Mutating a nanobody against bacterial NADH:ubiquinone oxidoreductase, Na

The starting design was a 122-residue nanobody that sat with its CDR2 and CDR3 loops against helices and loops of a bacterial protein annotated as NADH:ubiquinone oxidoreductase, Na. All structures and outcomes here were computed rather than measured, and real binding may differ.

Target sequence: MQHKFLKYLLGWTLFCSSLSTWAFQAQQLVNDARSQIGKTLYYDPSYTKLSYPLGDVEISKGVCTDVVVRALRVQGIDLQQKIHEDMQKNFSAYPKKWGLKSTDKNIDHRRVPNIMTYFKRQGYQVNDQNYKAGDIVTWDLGQGLSHIGVISNKTTLIGQTPLVIHNIGRGTQENDLLYQYKITGHYRLPTHLGK

Starting nanobody: QVQLQESGGGLVQAGGSLRLSCAAAGRSLSDYGTGWFRQAPGKEREFVGTMVRGRGATYYADSVKGRFIISRDNAKNTVYLQMNSLKPEDTAVYYCAADKWPYIRLTKPDYWGQGTQVTVSS

Backbone model:
Amino acid sequence: MQHKFLKYLLGWTLFCSSLSTWAFQAQQLVNDARSQIGKTLYYDPSYTKLSYPLGDVEISKGVCTDVVVRALRVQGIDLQQKIHEDMQKNFSAYPKKWGLKSTDKNIDHRRVPNIMTYFKRQGYQVNDQNYKAGDIVTWDLGQGLSHIGVISNKTTLIGQTPLVIHNIGRGTQENDLLYQYKITGHYRLPTHLGK
Amino acid sequence: QVQLQESGGGLVQAGGSLRLSCAAAGRSLSDYGTGWFRQAPGKEREFVGTMVRGRGATYYADSVKGRFIISRDNAKNTVYLQMNSLKPEDTAVYYCAADKWPYIRLTKPDYWGQGTQVTVSS
């Protein structure tokens, strides 16, 4: 009986320390894509020689893929590096739309079909039409043009359609795009990514 | 405004190790992308590595990957570069940099330190 007094002090040490959650990381991907609004002002498809890793053009410019590439880099995922390395080992698995016979680390990660192939190879493809914030979606714009964007946590006022954060020609914007073109891919990065 | 000061440079034999420090004043480095560049005599300044703000993901130039390690001590407001297996070609002035972007932008980081000399003898 006499030595039971110390047991009351151990019952409520809450050590719910900082939880690194992927719900936070999915919201962080949305936030990092949204942070490009007002900074990426132009669409510029010009071929540019890039540094490696972390090769990029001036932040004021980009193509549609750069919204996703830039946002994922904050998550520790450099698609320039990831796609280059995967294509070096698996070149025949990637689209041959541009007639290339070897990798080009200046542009391979800036092509929507290559990103789609990489995400499918990693098992990130989603086979339903339940679009969640932080999902990545691709479209066919017609005439051989592909598009890509990040599903927002914001929706239209009517119909509650998720907005898309993307650059389709006028810099990075957040607007109602999801059902405006044919959807060609839907991807979700898992909570516990391999580096 | 953040002010950056490198230290820990010096002379080291090939195969040796050296740890550089970059202390910041003015603002917490936890709010910045941070990183390291180097410039050898007669060469352009080159990217060495960066640490993303927040969760601290790291990226390295291929020439140093696996040999150099960036770390951060938020209590001391300091970023480190641990350099292992040093080679004569690592001889350079090493610069700390910080960027308001979550990681160092390779074209134009916002803030620079003064530099510290590292010399690797063969």

Numbering runs sequentially along each chain, without an antibody scheme. In CDR2, Val52 lay against target Val74, Arg55 reached target Gln25 and Gln75, and Tyr59 covered target Leu54, Arg73, Gly76 and Asp78. In CDR3, Trp101 met target Ile59, while Pro102, Tyr103 and Leu106 gathered around target Leu54, Arg73 and Val74. Framework Asp62 rested against target Tyr52. Each trial mutated the nanobody and was compared with the baseline, the best design up to that point.

Trial 1. Thr50Val + Val52Leu ranked far worse than the baseline. In CDR2, Thr50 had only grazed target Leu54, and Val52 had rested on target Val74. The variant could not be placed reliably. A longer leucine may have crowded the helix, or the threonine hydroxyl may have mattered, but the mutations were not tested separately.

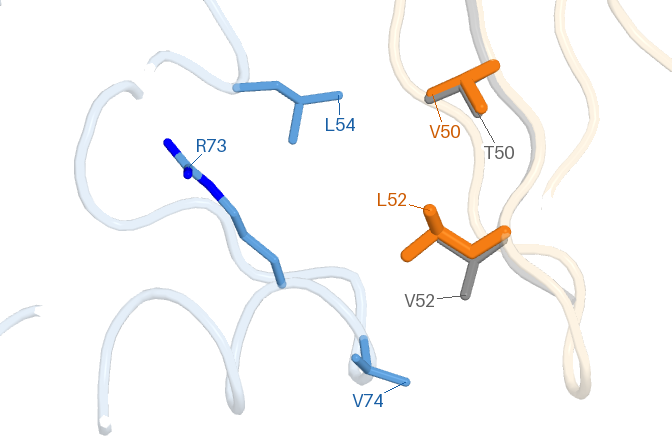
Thr50Val + Val52Leu laid onto the earlier pose near target Leu54, Arg73 and Val74, with old side chains gray, new ones orange and target residues blue. Only one of the repeated predictions is pictured each time, with dashes for its possible hydrogen bonds; the text counts only contacts that most of the models share.

Trial 2. Tyr103Asp scored far below the baseline. The CDR3 tyrosine had spanned target Leu54, Arg73 and Val74, and without it no dependable pose emerged. Aspartate could in principle pair with an arginine, but a short, charged side chain was probably a poor cover for this largely nonpolar patch.

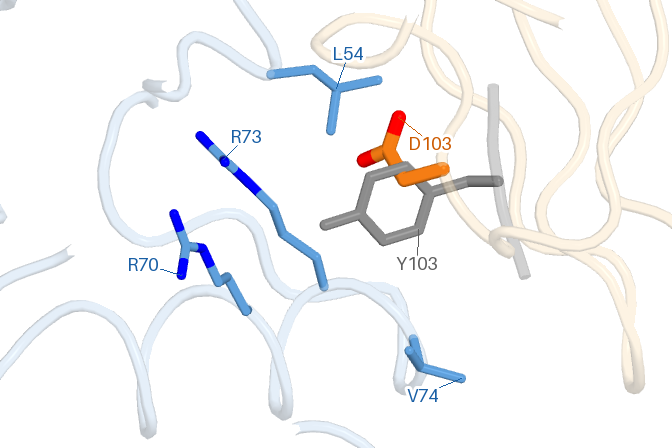
Tyr103Asp laid onto the earlier pose near target Leu54, Arg70, Arg73 and Val74.

Trial 3. With Trp101Asp, the modelled interaction got much weaker. The CDR3 tryptophan had leaned on target Ile59, whereas aspartate found no consistent partner and the nanobody shifted. This suggested that the broad hydrophobic ring helped hold the loop in position.

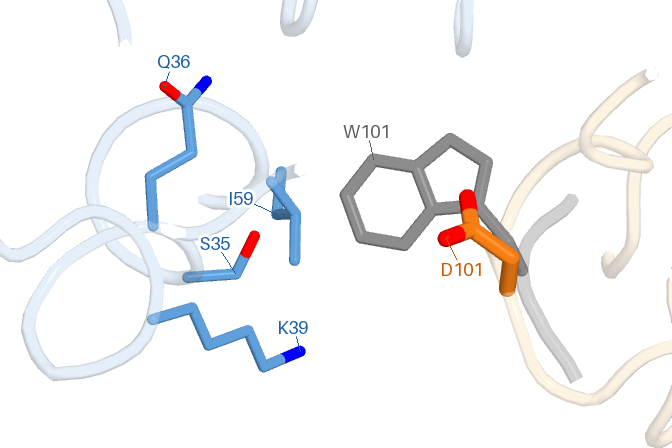
Trp101Asp with target Ser35, Gln36, Lys39 and Ile59.

Trial 4. Pro102Ser ranked far worse. Proline had set its ring against target Val74, and the serine variant's placement was uncertain. Serine is more polar and leaves the backbone freer, so it may have cost both a nonpolar contact and the shape of CDR3.

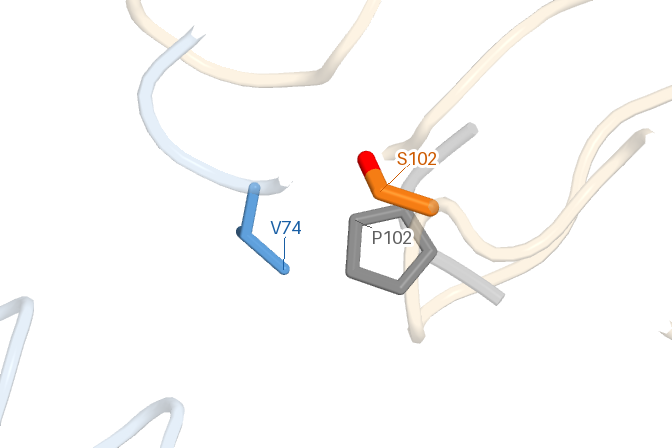
Pro102Ser beside target Val74.

Trial 5. Tyr103Trp + Arg105His scored far below the baseline, with no trustworthy pose. Tyr103 had covered target Leu54, Arg73 and Val74, while its CDR3 neighbour Arg105 had only brushed target Ile59. Tryptophan kept the aromatic character and may have been too bulky, although the histidine could also have been responsible.

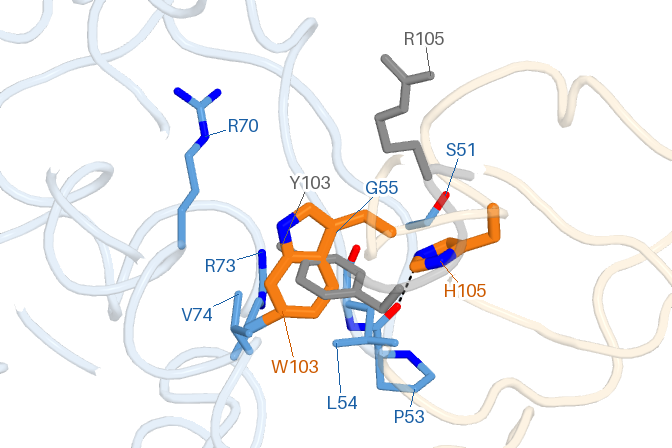
Tyr103Trp + Arg105His near target Pro53, Leu54, Arg70, Arg73 and Val74.

Trial 6. Tyr59Glu made the modelled interaction much weaker. Besides covering target Leu54 and its surroundings, the CDR2 tyrosine had hydrogen-bonded to the backbone of target Arg73 and Ile77. The variant had no reliable placement. Glutamate offered less nonpolar surface and would probably have brought a negative charge close to target Asp78.

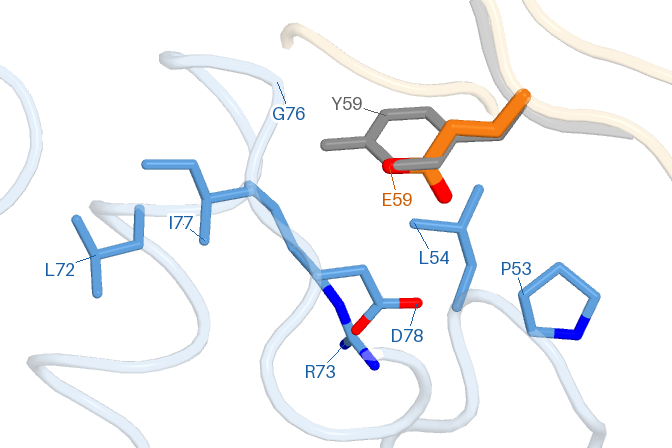
Tyr59Glu laid onto the earlier pose near target Leu54, Arg73, Gly76, Ile77 and Asp78.

Trial 7. Arg55Gly + Leu106Pro ranked better and became the baseline. In CDR2, glycine gave up the arginine's contact with target Gln25 and its hydrogen bond to target Gln75. In CDR3, proline kept the leucine's contact with target Leu54 and added target Ser51, and the pose shifted. The compact, rigid ring may have suited this target loop, but the trial could not apportion credit between the mutations.

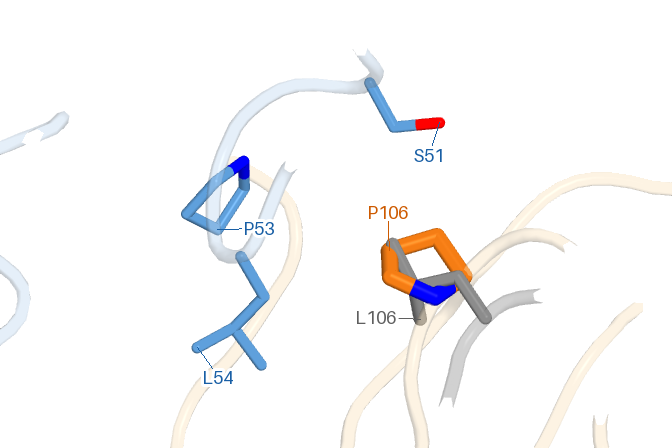
Leu106Pro with target Ser51, Pro53 and Leu54.

Trial 8. Tyr103Gln + Lys108Met ranked far worse, and the complex could not be modelled with confidence. Lys108 in CDR3 had had no lasting contact with the target, whereas Tyr103 had lain across target Leu54, Arg73 and Val74. Exchanging that ring for a flexible polar amide was the likelier cause, though it was not isolated.

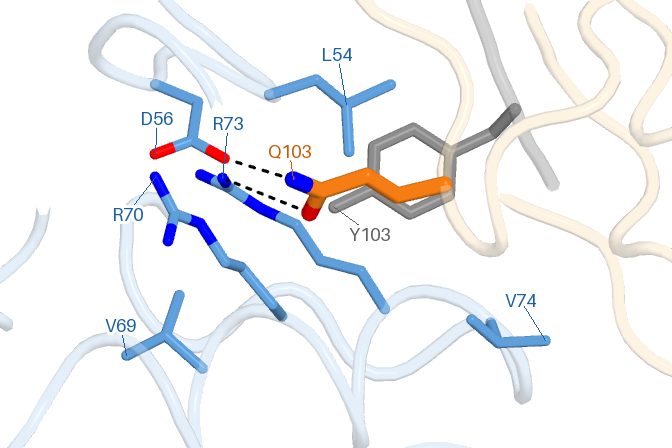
Tyr103Gln near target Leu54, Asp56, Arg70, Arg73 and Val74.

Trial 9. Thr50Ser + Tyr103Pro scored far below the baseline. Serine skimmed target Leu54 much as threonine had. Proline still touched target Leu54 and Arg73 but did not reach Val74. Framework Phe47 gained contacts with target Pro53 and Leu54, which evidently did not compensate. Lost coverage of Val74 or a distorted CDR3 could explain the result, with a role for serine not excluded.

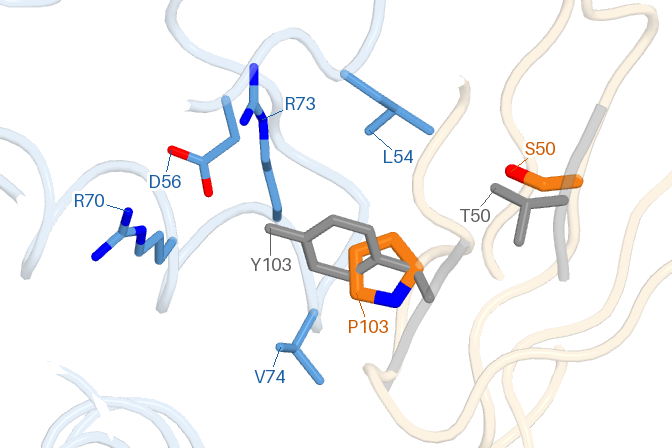
Thr50Ser + Tyr103Pro with target Leu54, Arg70, Arg73 and Val74.

Trial 10. With Pro102Gly, the modelled interaction got weaker. Glycine, lacking a side chain, lost the proline's contact with target Val74. As with serine at this position, the likely costs were less nonpolar surface and a looser loop.

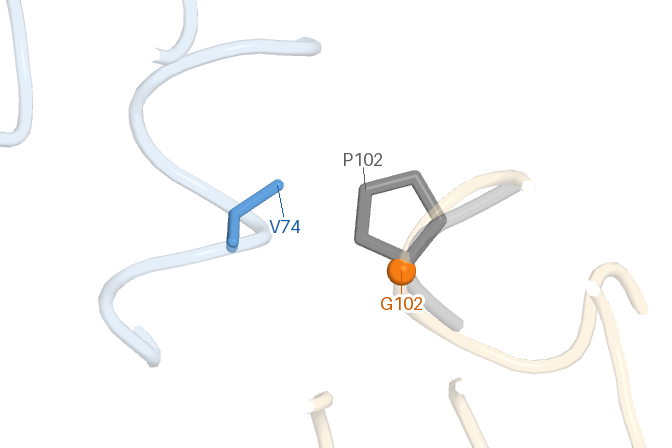
Pro102Gly beside target Val74.

Trial 11. Tyr59Ala ranked far worse and left the pose in doubt. In this baseline, the tyrosine had lain against target Leu54, Gly76 and Asp78 and hydrogen-bonded to the backbone of target Arg73, Gly76 and Ile77. A methyl group was presumably too short to fill that space, and it could not form those bonds.

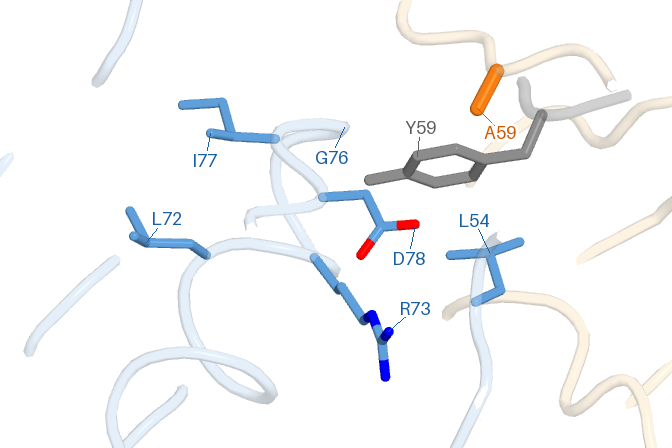
Tyr59Ala near target Leu54, Arg73, Gly76, Ile77 and Asp78.

Trial 12. Tyr59Met scored above the baseline and was carried forward. Methionine kept the contacts with target Leu54, Gly76 and Asp78 while losing the tyrosine's hydrogen bonds. Elsewhere, framework Phe47 settled against target Pro53 and Leu54, and the backbone of framework Tyr60 hydrogen-bonded to target Gln81. Alongside glutamate and alanine, this suggested that the site needed uncharged bulk more than hydrogen bonds. A flexible side chain may also have let the framework sit closer.

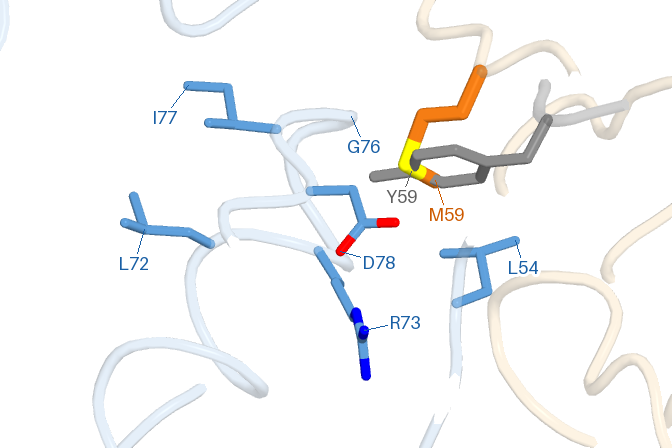
Tyr59Met with target Leu54, Arg73, Gly76, Ile77 and Asp78.

Trial 13. Lys100Asn + Pro106Thr ranked worse. CDR3 position 100 made no persistent target contact with either side chain. Threonine stayed against target Leu54 but lost the proline's contact with target Ser51. That loss, or a less constrained loop, may have contributed.

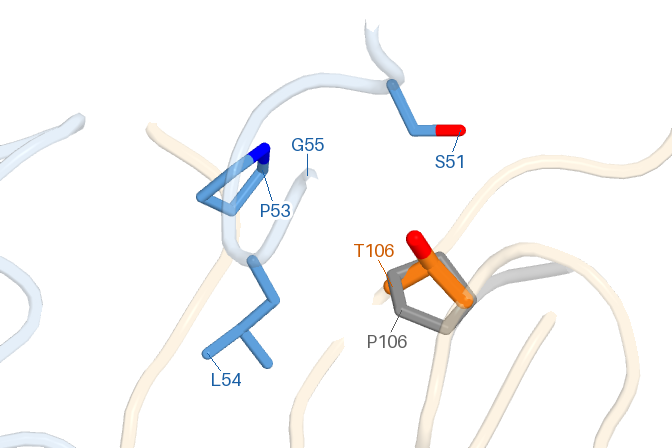
Pro106Thr, from the double mutant, with target Ser51, Pro53, Leu54 and Gly55.

Trial 14. Pro106Thr alone made the modelled interaction much weaker. Threonine still touched target Leu54 and formed hydrogen bonds to the backbone of target Pro53 and Leu54, while the nanobody's Thr107 bonded to the backbone of target Asp56. However, the contact with target Ser51 went, Val52 left target Val74, and Asp62 let go of target Tyr52. The new bonds apparently came at the expense of the wider fit. The contacts did not explain why Lys100Asn had softened the decline.

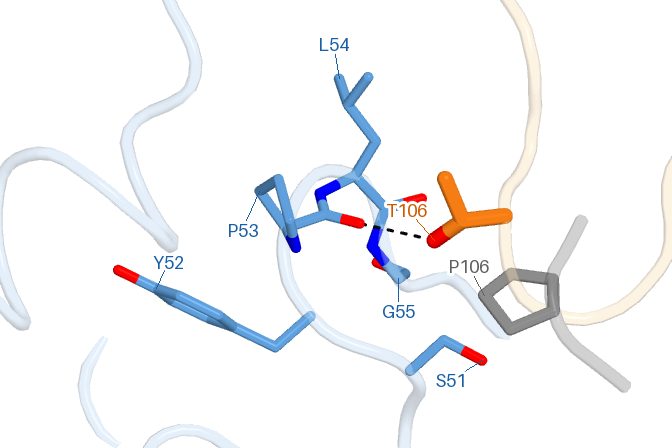
Pro106Thr with target Ser51, Tyr52, Pro53, Leu54 and Gly55.

Trial 15. Thr50Arg scored far below the baseline, and no credible pose was found. Threonine had made only glancing contact with target Leu54. A long, charged side chain probably could not be accommodated beside that hydrophobic residue.

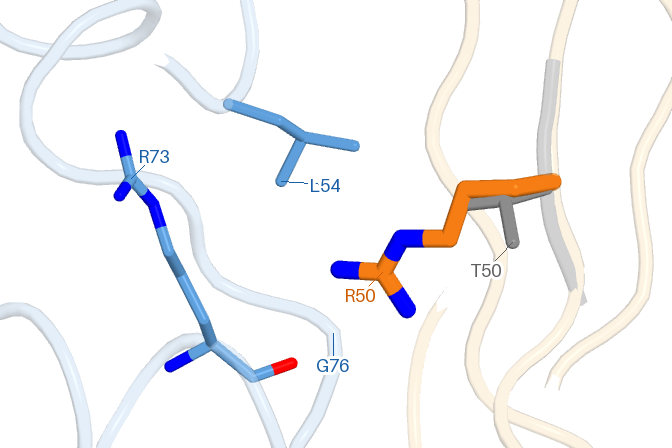
Thr50Arg laid onto the earlier pose near target Leu54, Arg73 and Gly76.

Trial 16. With Gly55Arg, the modelled interaction got stronger, and the variant became the baseline. Glycine had had no regular partner, but the restored arginine lay along target Trp22 and Gln25 and hydrogen-bonded to the backbone of target Ala23. Met59 also gained contact with target Arg73. Arginine suits such a site because it can lie against an aromatic ring while donating hydrogen bonds. The result suggested that proline, rather than glycine, had driven the gain in trial 7.

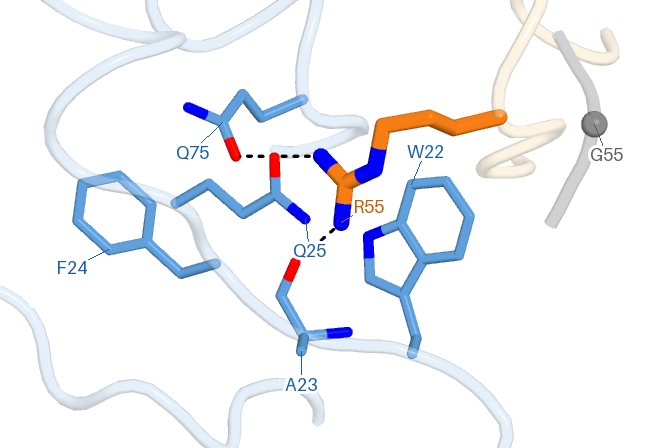
Gly55Arg with target Trp22, Ala23, Gln25 and Gln75.

Trial 17. Thr50Lys ranked far worse. In place of the threonine's light touch on target Leu54, it left no pose that could be trusted. Like arginine, lysine probably brought too much length and charge into a confined space.

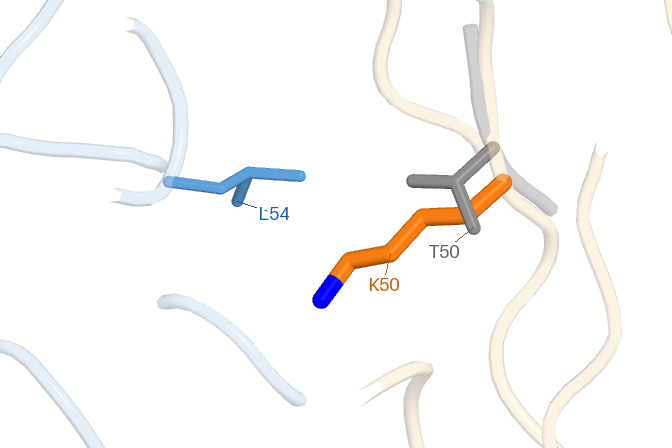
Thr50Lys beside target Leu54.

The best design came from trial 16. It differed from the start by Tyr59Met + Leu106Pro, ranked far better, and had a confidently predicted interface.

Final nanobody: QVQLQESGGGLVQAGGSLRLSCAAAGRSLSDYGTGWFRQAPGKEREFVGTMVRGRGATMYADSVKGRFIISRDNAKNTVYLQMNSLKPEDTAVYYCAADKWPYIRPTKPDYWGQGTQVTVSS

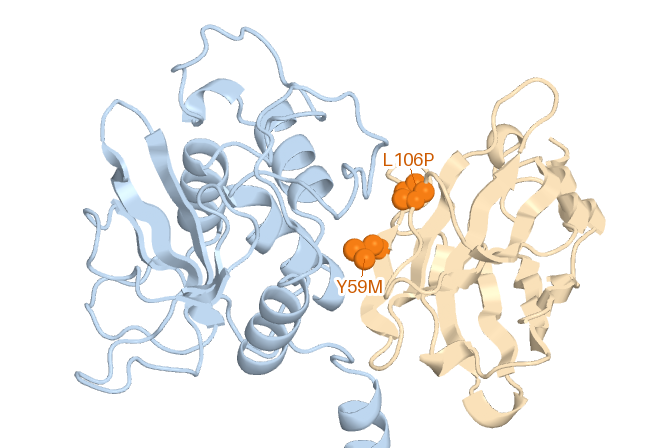
The whole final complex, with the target pale blue, the nanobody pale orange and the side chains that differ from the start as orange spheres.

The predictions favored a binder that covered target Leu54, Arg73 and Val74 with mostly nonpolar side chains. This meant tyrosine at 103, a long uncharged residue at 59 (methionine over tyrosine), and prolines at 102 and 106, supported by Val52 and Phe47. On the flanks, they favored a large hydrophobic residue at 101 against target Ile59, and arginine at 55 against target Trp22 and Gln25. The final model also had Ala57 against target Trp22, Tyr60 and Asp62 hydrogen-bonded to target Gln81, Asp62 bonded to target Tyr52, and a salt bridge from Lys65 to target Glu85, which also lay near the like-charged Asp62. None of these four nanobody positions was varied.

The predictions disfavored acidic residues at 59, 101 and 103, alanine at 59, long basic residues at 50, and the replacements tried for either proline. Overall, they favored a close nonpolar fit across the whole patch over extra local hydrogen bonds.